# Side-chain substitutions in a minibinder against a Bacillales metallophosphoesterase

The target is a protein from Bacillales annotated as a metallophosphoesterase, and the sequence used here may be a single domain of it.

Target sequence: MIKSEQILPKHVVTQSEGNIVSDMGNEKVMLNIENGKYYNLGEIGGDIWESISKPTQVNELVNHIVKKYDVQTDKCEEEVISFLENMYQENLIELVVEG

The binder is a helical miniprotein of 83 residues.

Starting sequence: MSEKEIEELRKEVEKEVEKFIETGNFSKKEKKFYEKEGKKLVKLFKQHPEEVAEFFVNRLKKDPGKTLFDIVAELLIGQINRN

The starting site lies mainly on the target's strands, where Ile20, Met24, Val29, Leu31 and Tyr38 offer nonpolar surface, Ser22 and Asn40 offer hydrogen bonds, and Glu27 and Lys37 carry charge. The binder covers it with helices 2, 3 and 4 and adjoining loops.

All structures and outcomes described here are computed, and none is measured. Each step makes a substitution in the baseline, the best design so far, and is judged against it. Only a favored substitution is carried forward.

## Step 1: Glutamate 37 to glutamine

Changing glutamate 37 to glutamine, in binder helix 2, is disfavored by the calculation. Glutamate hydrogen-bonds to target Tyr38 and Asn40, whereas glutamine keeps only the Asn40 bond, and Tyr38 bonds to the backbone of binder Leu41 instead. The side chains are similar in size, so the carboxylate itself probably matters.

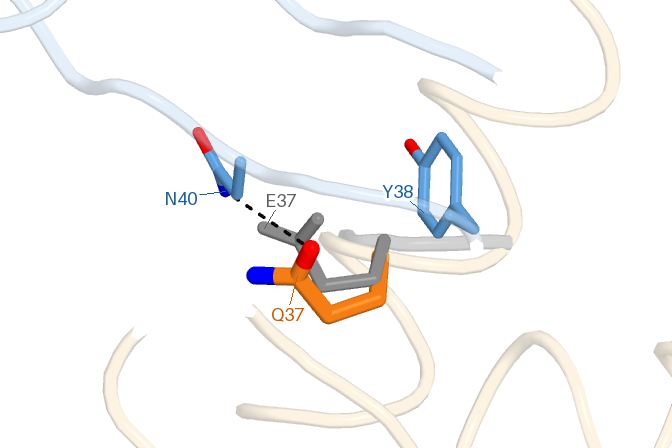
Glutamate 37 (gray) to glutamine (orange), with target Tyr38 and Asn40 in blue. The close-ups each come from a single predicted structure, whose polar contacts are dashed; the text goes by what most predictions agree on, which may be fewer bonds.

## Step 2: Glutamine 47 to asparagine

Shortening glutamine 47 to asparagine, at the end of helix 2, gives a predicted loss. Both amides hydrogen-bond to target Ser22, so the contacts do not explain the difference.

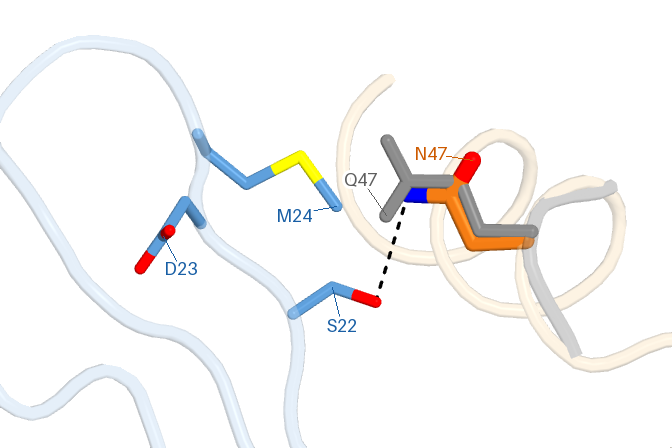
Glutamine 47 to asparagine, beside target Ser22, Asp23 and Met24.

## Step 3: Leucine 44 to lysine

A large predicted loss follows from changing leucine 44 to lysine in helix 2. Leucine sits centrally, against target Ile20, Val21, Ser22, Leu31 and Tyr38. With lysine, the binder cannot be placed reliably, plausibly because burying a charge on this mostly nonpolar patch is costly.

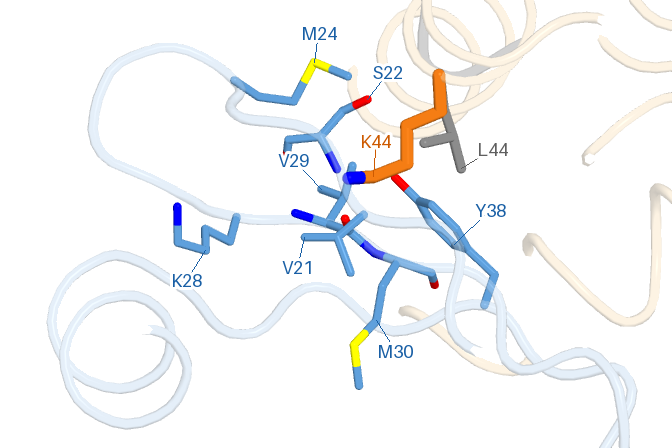
Leucine 44 to lysine, overlaid on the earlier pose near target Val21, Ser22 and Tyr38.

## Step 4: Glutamate 37 to arginine

The calculation strongly disfavors glutamate 37 to arginine. Where glutamate bonds to target Tyr38 and Asn40, the variant yields no dependable binding geometry. Arginine is longer, positive and a hydrogen-bond donor, so it probably cannot stand in for an acceptor.

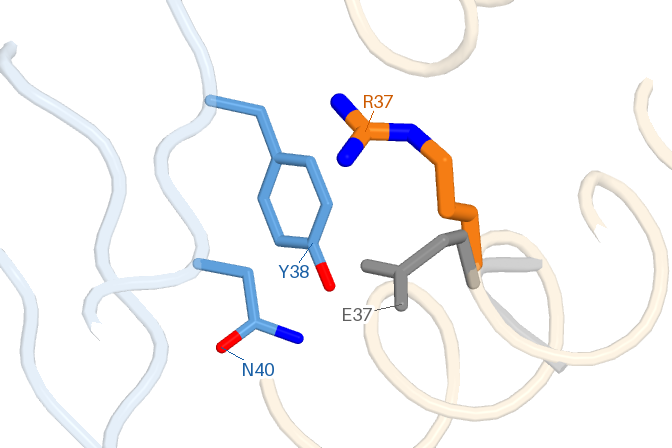
Glutamate 37 to arginine, superimposed on the earlier pose with target Tyr38 and Asn40.

## Step 5: Arginine 82 to phenylalanine

Changing arginine 82 to phenylalanine, in the binder's C-terminal loop, is favored by the calculation. Arginine touches target Tyr39 and bonds to the Tyr38 backbone, but lies near the like charge of target Lys37. Phenylalanine settles among target Tyr39, Leu41, Phe83, Asn86, Met87 and Leu92, and its backbone pairs with that of Asn40.

Binder Ile80 also gains backbone bonds to target Tyr38 and Asn40, much as a strand joins the edge of a sheet. Ring burial, backbone pairing and relief of repulsion probably outweigh the contacts that binder Glu37, Val52 and Arg59 give up. This design becomes the baseline.

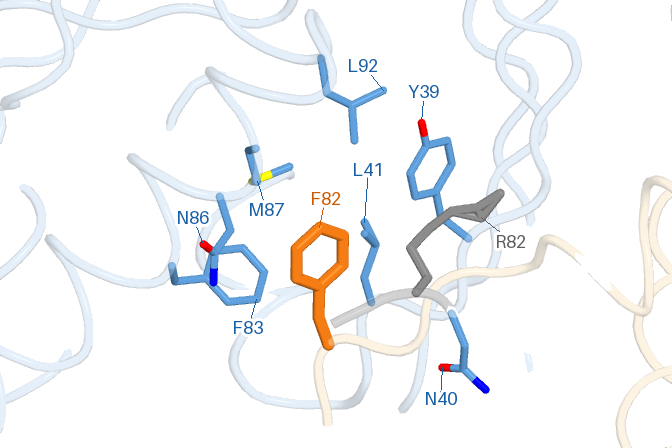
Arginine 82 to phenylalanine, with the old binder overlaid on the new pose near target Tyr39, Leu41, Phe83 and Met87.

## Step 6: Lysine 43 to asparagine

In helix 2, lysine 43 to asparagine brings a predicted loss. Either residue touches target Met24, though lysine's longer hydrocarbon stem may suit methionine better. Elsewhere, binder His48 loses its hydrogen bond to target Ser22, while binder Asn81 gains one to target Asn40.

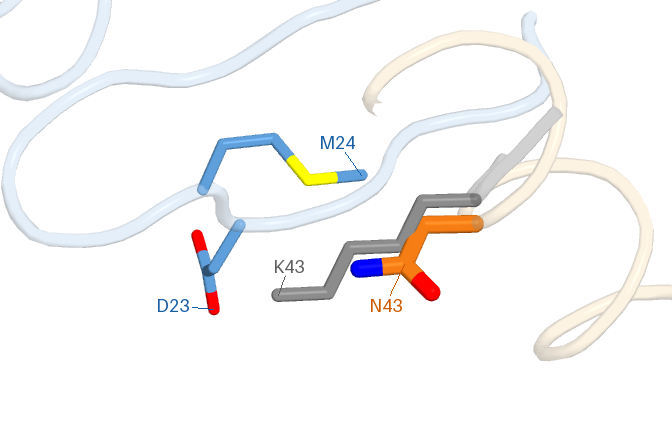
Lysine 43 to asparagine, next to target Asp23 and Met24.

## Step 7: Leucine 75 to serine

Leucine 75 to serine, in helix 4, is strongly disfavored by the calculation. Leucine rests against target Lys37 and Tyr38, whereas serine only grazes Tyr38. The small polar side chain probably leaves a gap that shifts in the surrounding contacts cannot make up for.

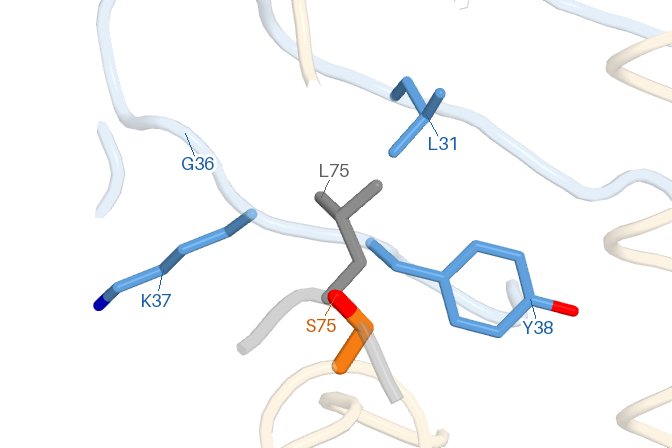
Leucine 75 to serine, with target Leu31, Gly36, Lys37 and Tyr38.

## Step 8: Isoleucine 80 to leucine

The calculation disfavors isoleucine 80 to leucine in the C-terminal loop. Both isomers pair with the backbone of target Tyr38 and Asn40 and lie against Tyr39 and Glu90, so the contacts offer no explanation. One possibility is that isoleucine, which branches close to the main chain, better supports an extended conformation.

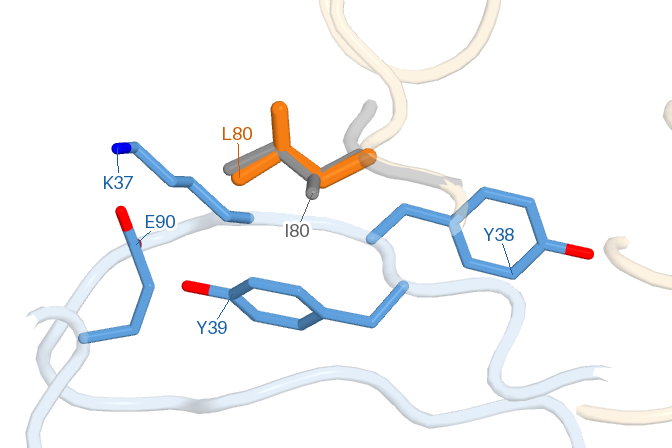
Isoleucine 80 to leucine, near target Tyr38, Tyr39 and Glu90.

## Step 9: Phenylalanine 55 to histidine

Changing phenylalanine 55 to histidine, in helix 3, is a predicted loss. Phenylalanine spans target Leu31, Ile33 and Gly36. Histidine no longer reaches Gly36, although binder Arg59 regains a bond to that residue's backbone. A smaller, more polar ring seems to cover this patch less well.

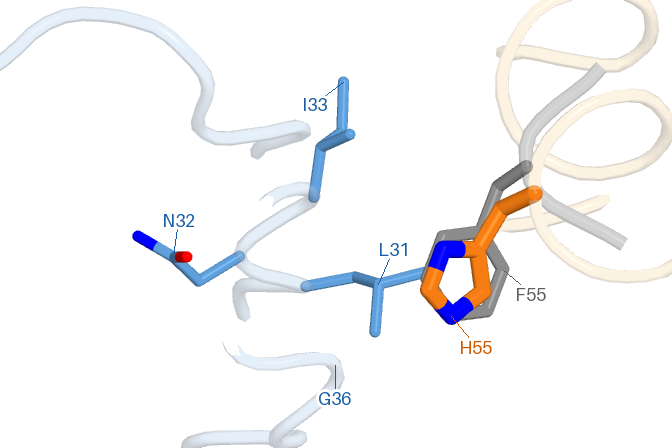
Phenylalanine 55 to histidine, facing target Leu31, Ile33 and Gly36.

## Step 10: Isoleucine 80 to serine

Isoleucine 80 to serine is disfavored by the calculation. Serine holds no lasting contact, giving up both the packing against target Tyr39 and Glu90 and the backbone bonds to Tyr38 and Asn40. Any residue has the atoms for backbone bonding, but here the side chain apparently helps hold them in position.

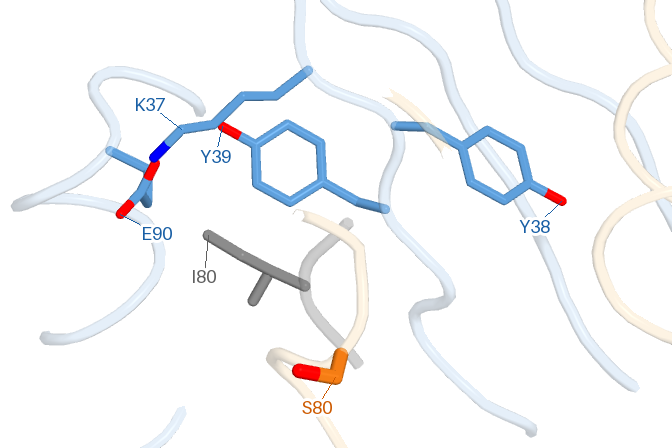
Isoleucine 80 to serine, near target Tyr38, Tyr39 and Glu90.

## Step 11: Leucine 75 to tryptophan

Enlarging leucine 75 to tryptophan produces a large predicted loss. The indole keeps target Tyr38 and trades Lys37 for Leu31, while binder Lys40, Leu41 and Leu44 lose touch with target Val29, Tyr38 and Ile20, respectively. The bulk may push helix 2 out of place. Taken with serine, this suggests a space sized for leucine.

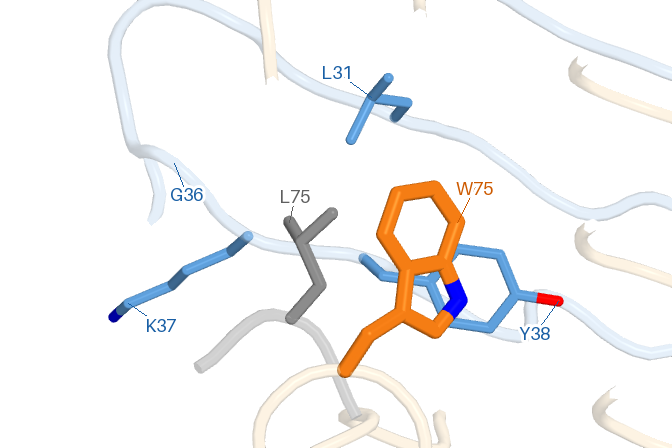
Leucine 75 to tryptophan, with target Leu31, Lys37 and Tyr38.

## Step 12: Glutamine 79 to tryptophan

A predicted loss accompanies glutamine 79 to tryptophan in the C-terminal loop. Glutamine touches target Tyr38, and tryptophan adds Asn40. The contacts do not account for the loss, though so large a ring may be awkward beside the paired backbones.

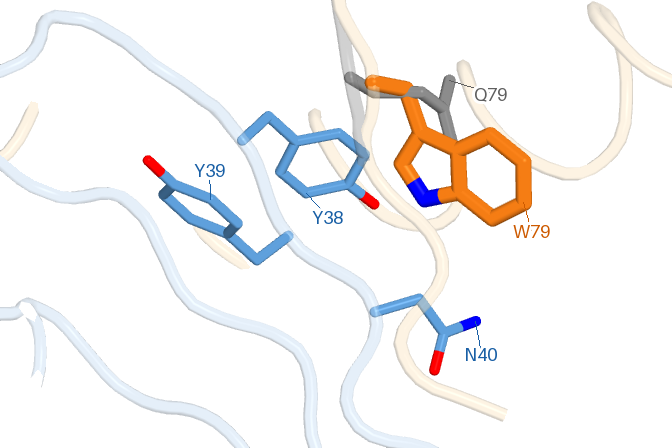
Glutamine 79 to tryptophan, alongside target Tyr38, Tyr39 and Asn40.

## Step 13: Glutamate 37 to asparagine

Glutamate 37 to asparagine is heavily disfavored by the calculation. The hydrogen bond to target Asn40 disappears, leaving only a glancing contact with Tyr38, and binder His48 loses its bond to target Ser22. Alongside glutamine and arginine, this suggests that both reach and negative charge matter.

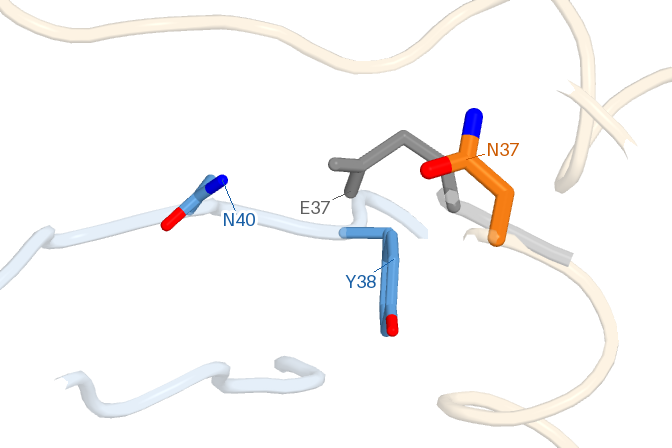
Glutamate 37 to asparagine, beside target Tyr38 and Asn40.

## Step 14: Glutamine 79 to isoleucine

Changing glutamine 79 to isoleucine leaves the prediction about level. Both lean on target Tyr38, which suggests the amide is dispensable in this pose. The baseline keeps glutamine.

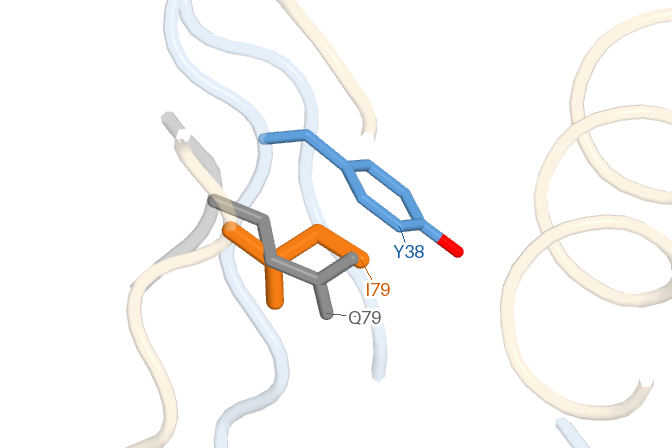
Glutamine 79 to isoleucine, next to target Tyr38.

## Step 15: Leucine 41 to arginine

In helix 2, leucine 41 to arginine causes a large predicted loss. Leucine lies against target Tyr38, while the arginine variant has no trustworthy placement on the target. As at binder position 44, a long charged side chain seems poorly suited to nonpolar packing.

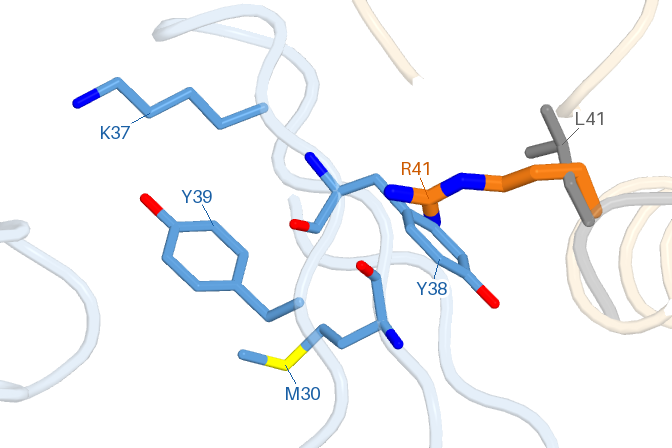
Leucine 41 to arginine, overlaid on the earlier pose near target Lys37, Tyr38 and Tyr39.

## Step 16: Lysine 43 to arginine

The calculation is essentially indifferent to lysine 43 to arginine. Contact with target Met24 persists, and binder Asn81 now touches target Asn40. Unlike asparagine, arginine preserves length and positive charge, which may be why it is tolerated. Lysine stays.

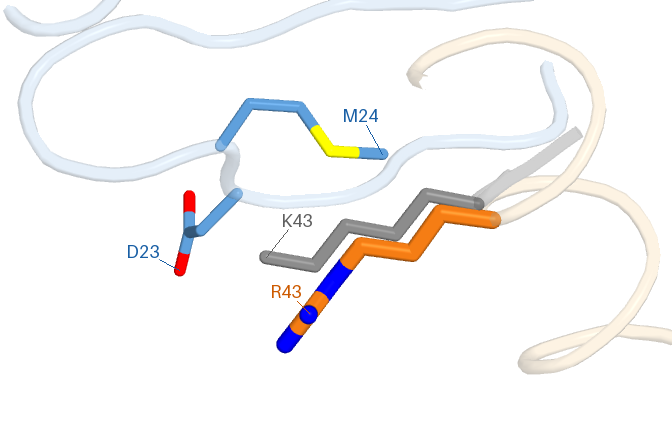
Lysine 43 to arginine, with target Asp23 and Met24.

## Step 17: Phenylalanine 55 to tyrosine

Phenylalanine 55 to tyrosine comes out as a predicted loss. Tyrosine still covers target Leu31 and Gly36 and adds a hydrogen bond to the Gly36 backbone, but it loses Ile33. As with histidine, coverage of the whole patch appears to be worth more than a polar group.

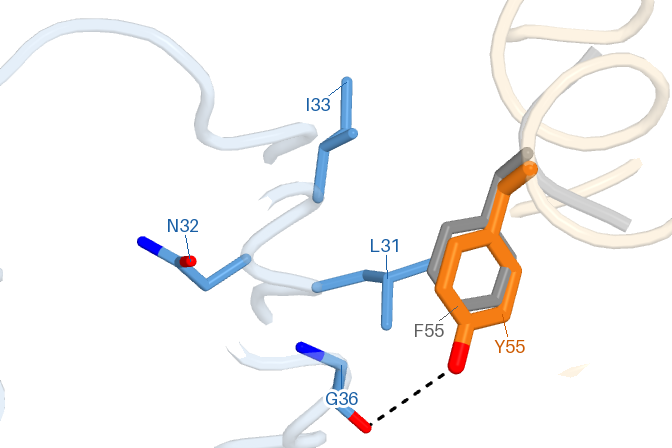
Phenylalanine 55 to tyrosine, facing target Leu31, Ile33 and Gly36.

## Step 18: Glutamine 47 to asparagine

On the baseline carrying Phe82, glutamine 47 to asparagine makes little predicted difference, and glutamine is retained. Both residues again bond to target Ser22. The same substitution is disfavored in step 2, so its effect may depend on the rest of the binder.

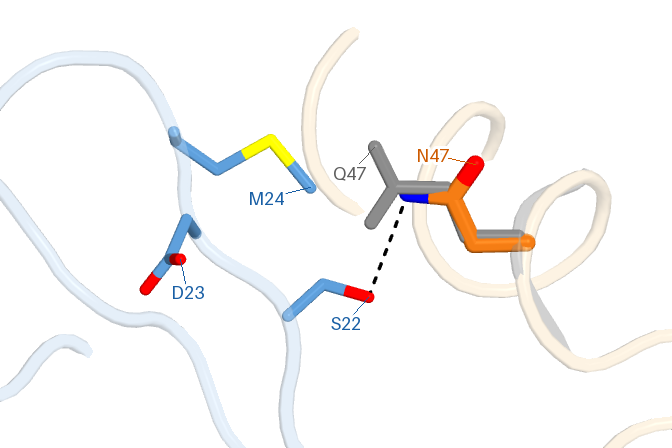
Glutamine 47 to asparagine, beside target Ser22, Asp23 and Met24.

## Step 19: Lysine 40 to tyrosine

In helix 2, lysine 40 to tyrosine brings a predicted gain. Lysine lies across target Met24 and Val29 and forms a salt bridge with Glu27. Tyrosine keeps the nonpolar contacts, and binder Lys36 takes over the bridge. Binder Glu37 recovers its bond to target Tyr38, though it now sits near the like charge of target Glu27.

Some packing is lost, between binder Leu41 and target Tyr38 and between binder Phe82 and target Tyr39 and Leu92. On balance, the ring probably covers the nonpolar surface better while a neighbor supplies the charge. The substitution is carried forward.

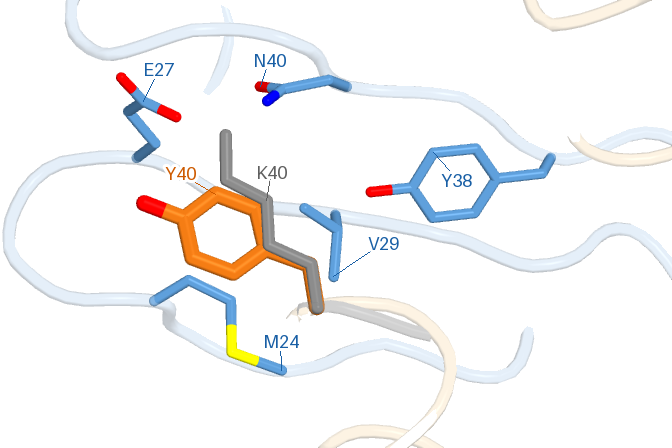
Lysine 40 to tyrosine, among target Met24, Glu27, Val29, Tyr38 and Asn40.

## Arginine 82 to phenylalanine with lysine 40 to tyrosine

The best design combines these two substitutions. It shows a large predicted gain over the start, and its interface is modelled with confidence.

Final sequence: MSEKEIEELRKEVEKEVEKFIETGNFSKKEKKFYEKEGKYLVKLFKQHPEEVAEFFVNRLKKDPGKTLFDIVAELLIGQINFN

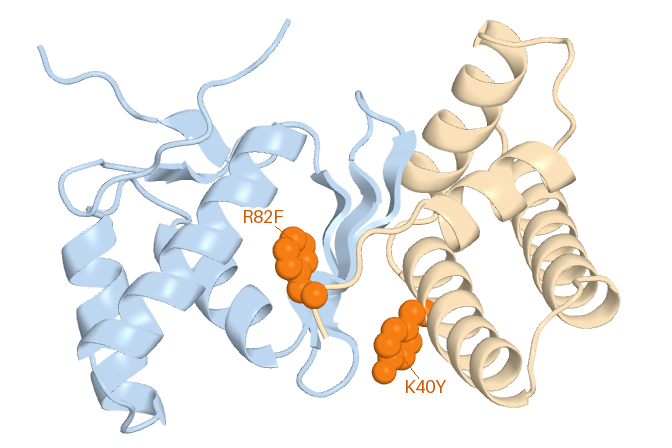
The final complex, with the target pale blue, the binder pale orange, and binder Tyr40 and Phe82 as orange spheres.

## What this target wants from a binder

The predictions favor well-fitted nonpolar side chains over the target's strands: binder Leu44 against target Ile20, binder Phe55 across target Leu31, Ile33 and Gly36, and binder Leu75 against target Lys37 and Tyr38. They also favor tyrosine at binder position 40, over target Met24 and Val29, and phenylalanine at position 82, against target Leu41, Phe83 and Met87. Isoleucine is preferred at position 80, where the loop pairs with the target's backbone.

Among the binder's polar positions, the calculation prefers glutamate at 37 for target Tyr38 and Asn40, and a long positive side chain at 43. Binder Gln47 and His48 supply hydrogen bonds to target Ser22, and position 79 accepts glutamine or isoleucine.

The largest predicted losses mark what to avoid in the binder: positive charge at 41 or 44, arginine or asparagine at 37, and a much smaller or larger residue at 75. More polar rings at 55 and tryptophan at 79 are also disfavored, even where they add a contact.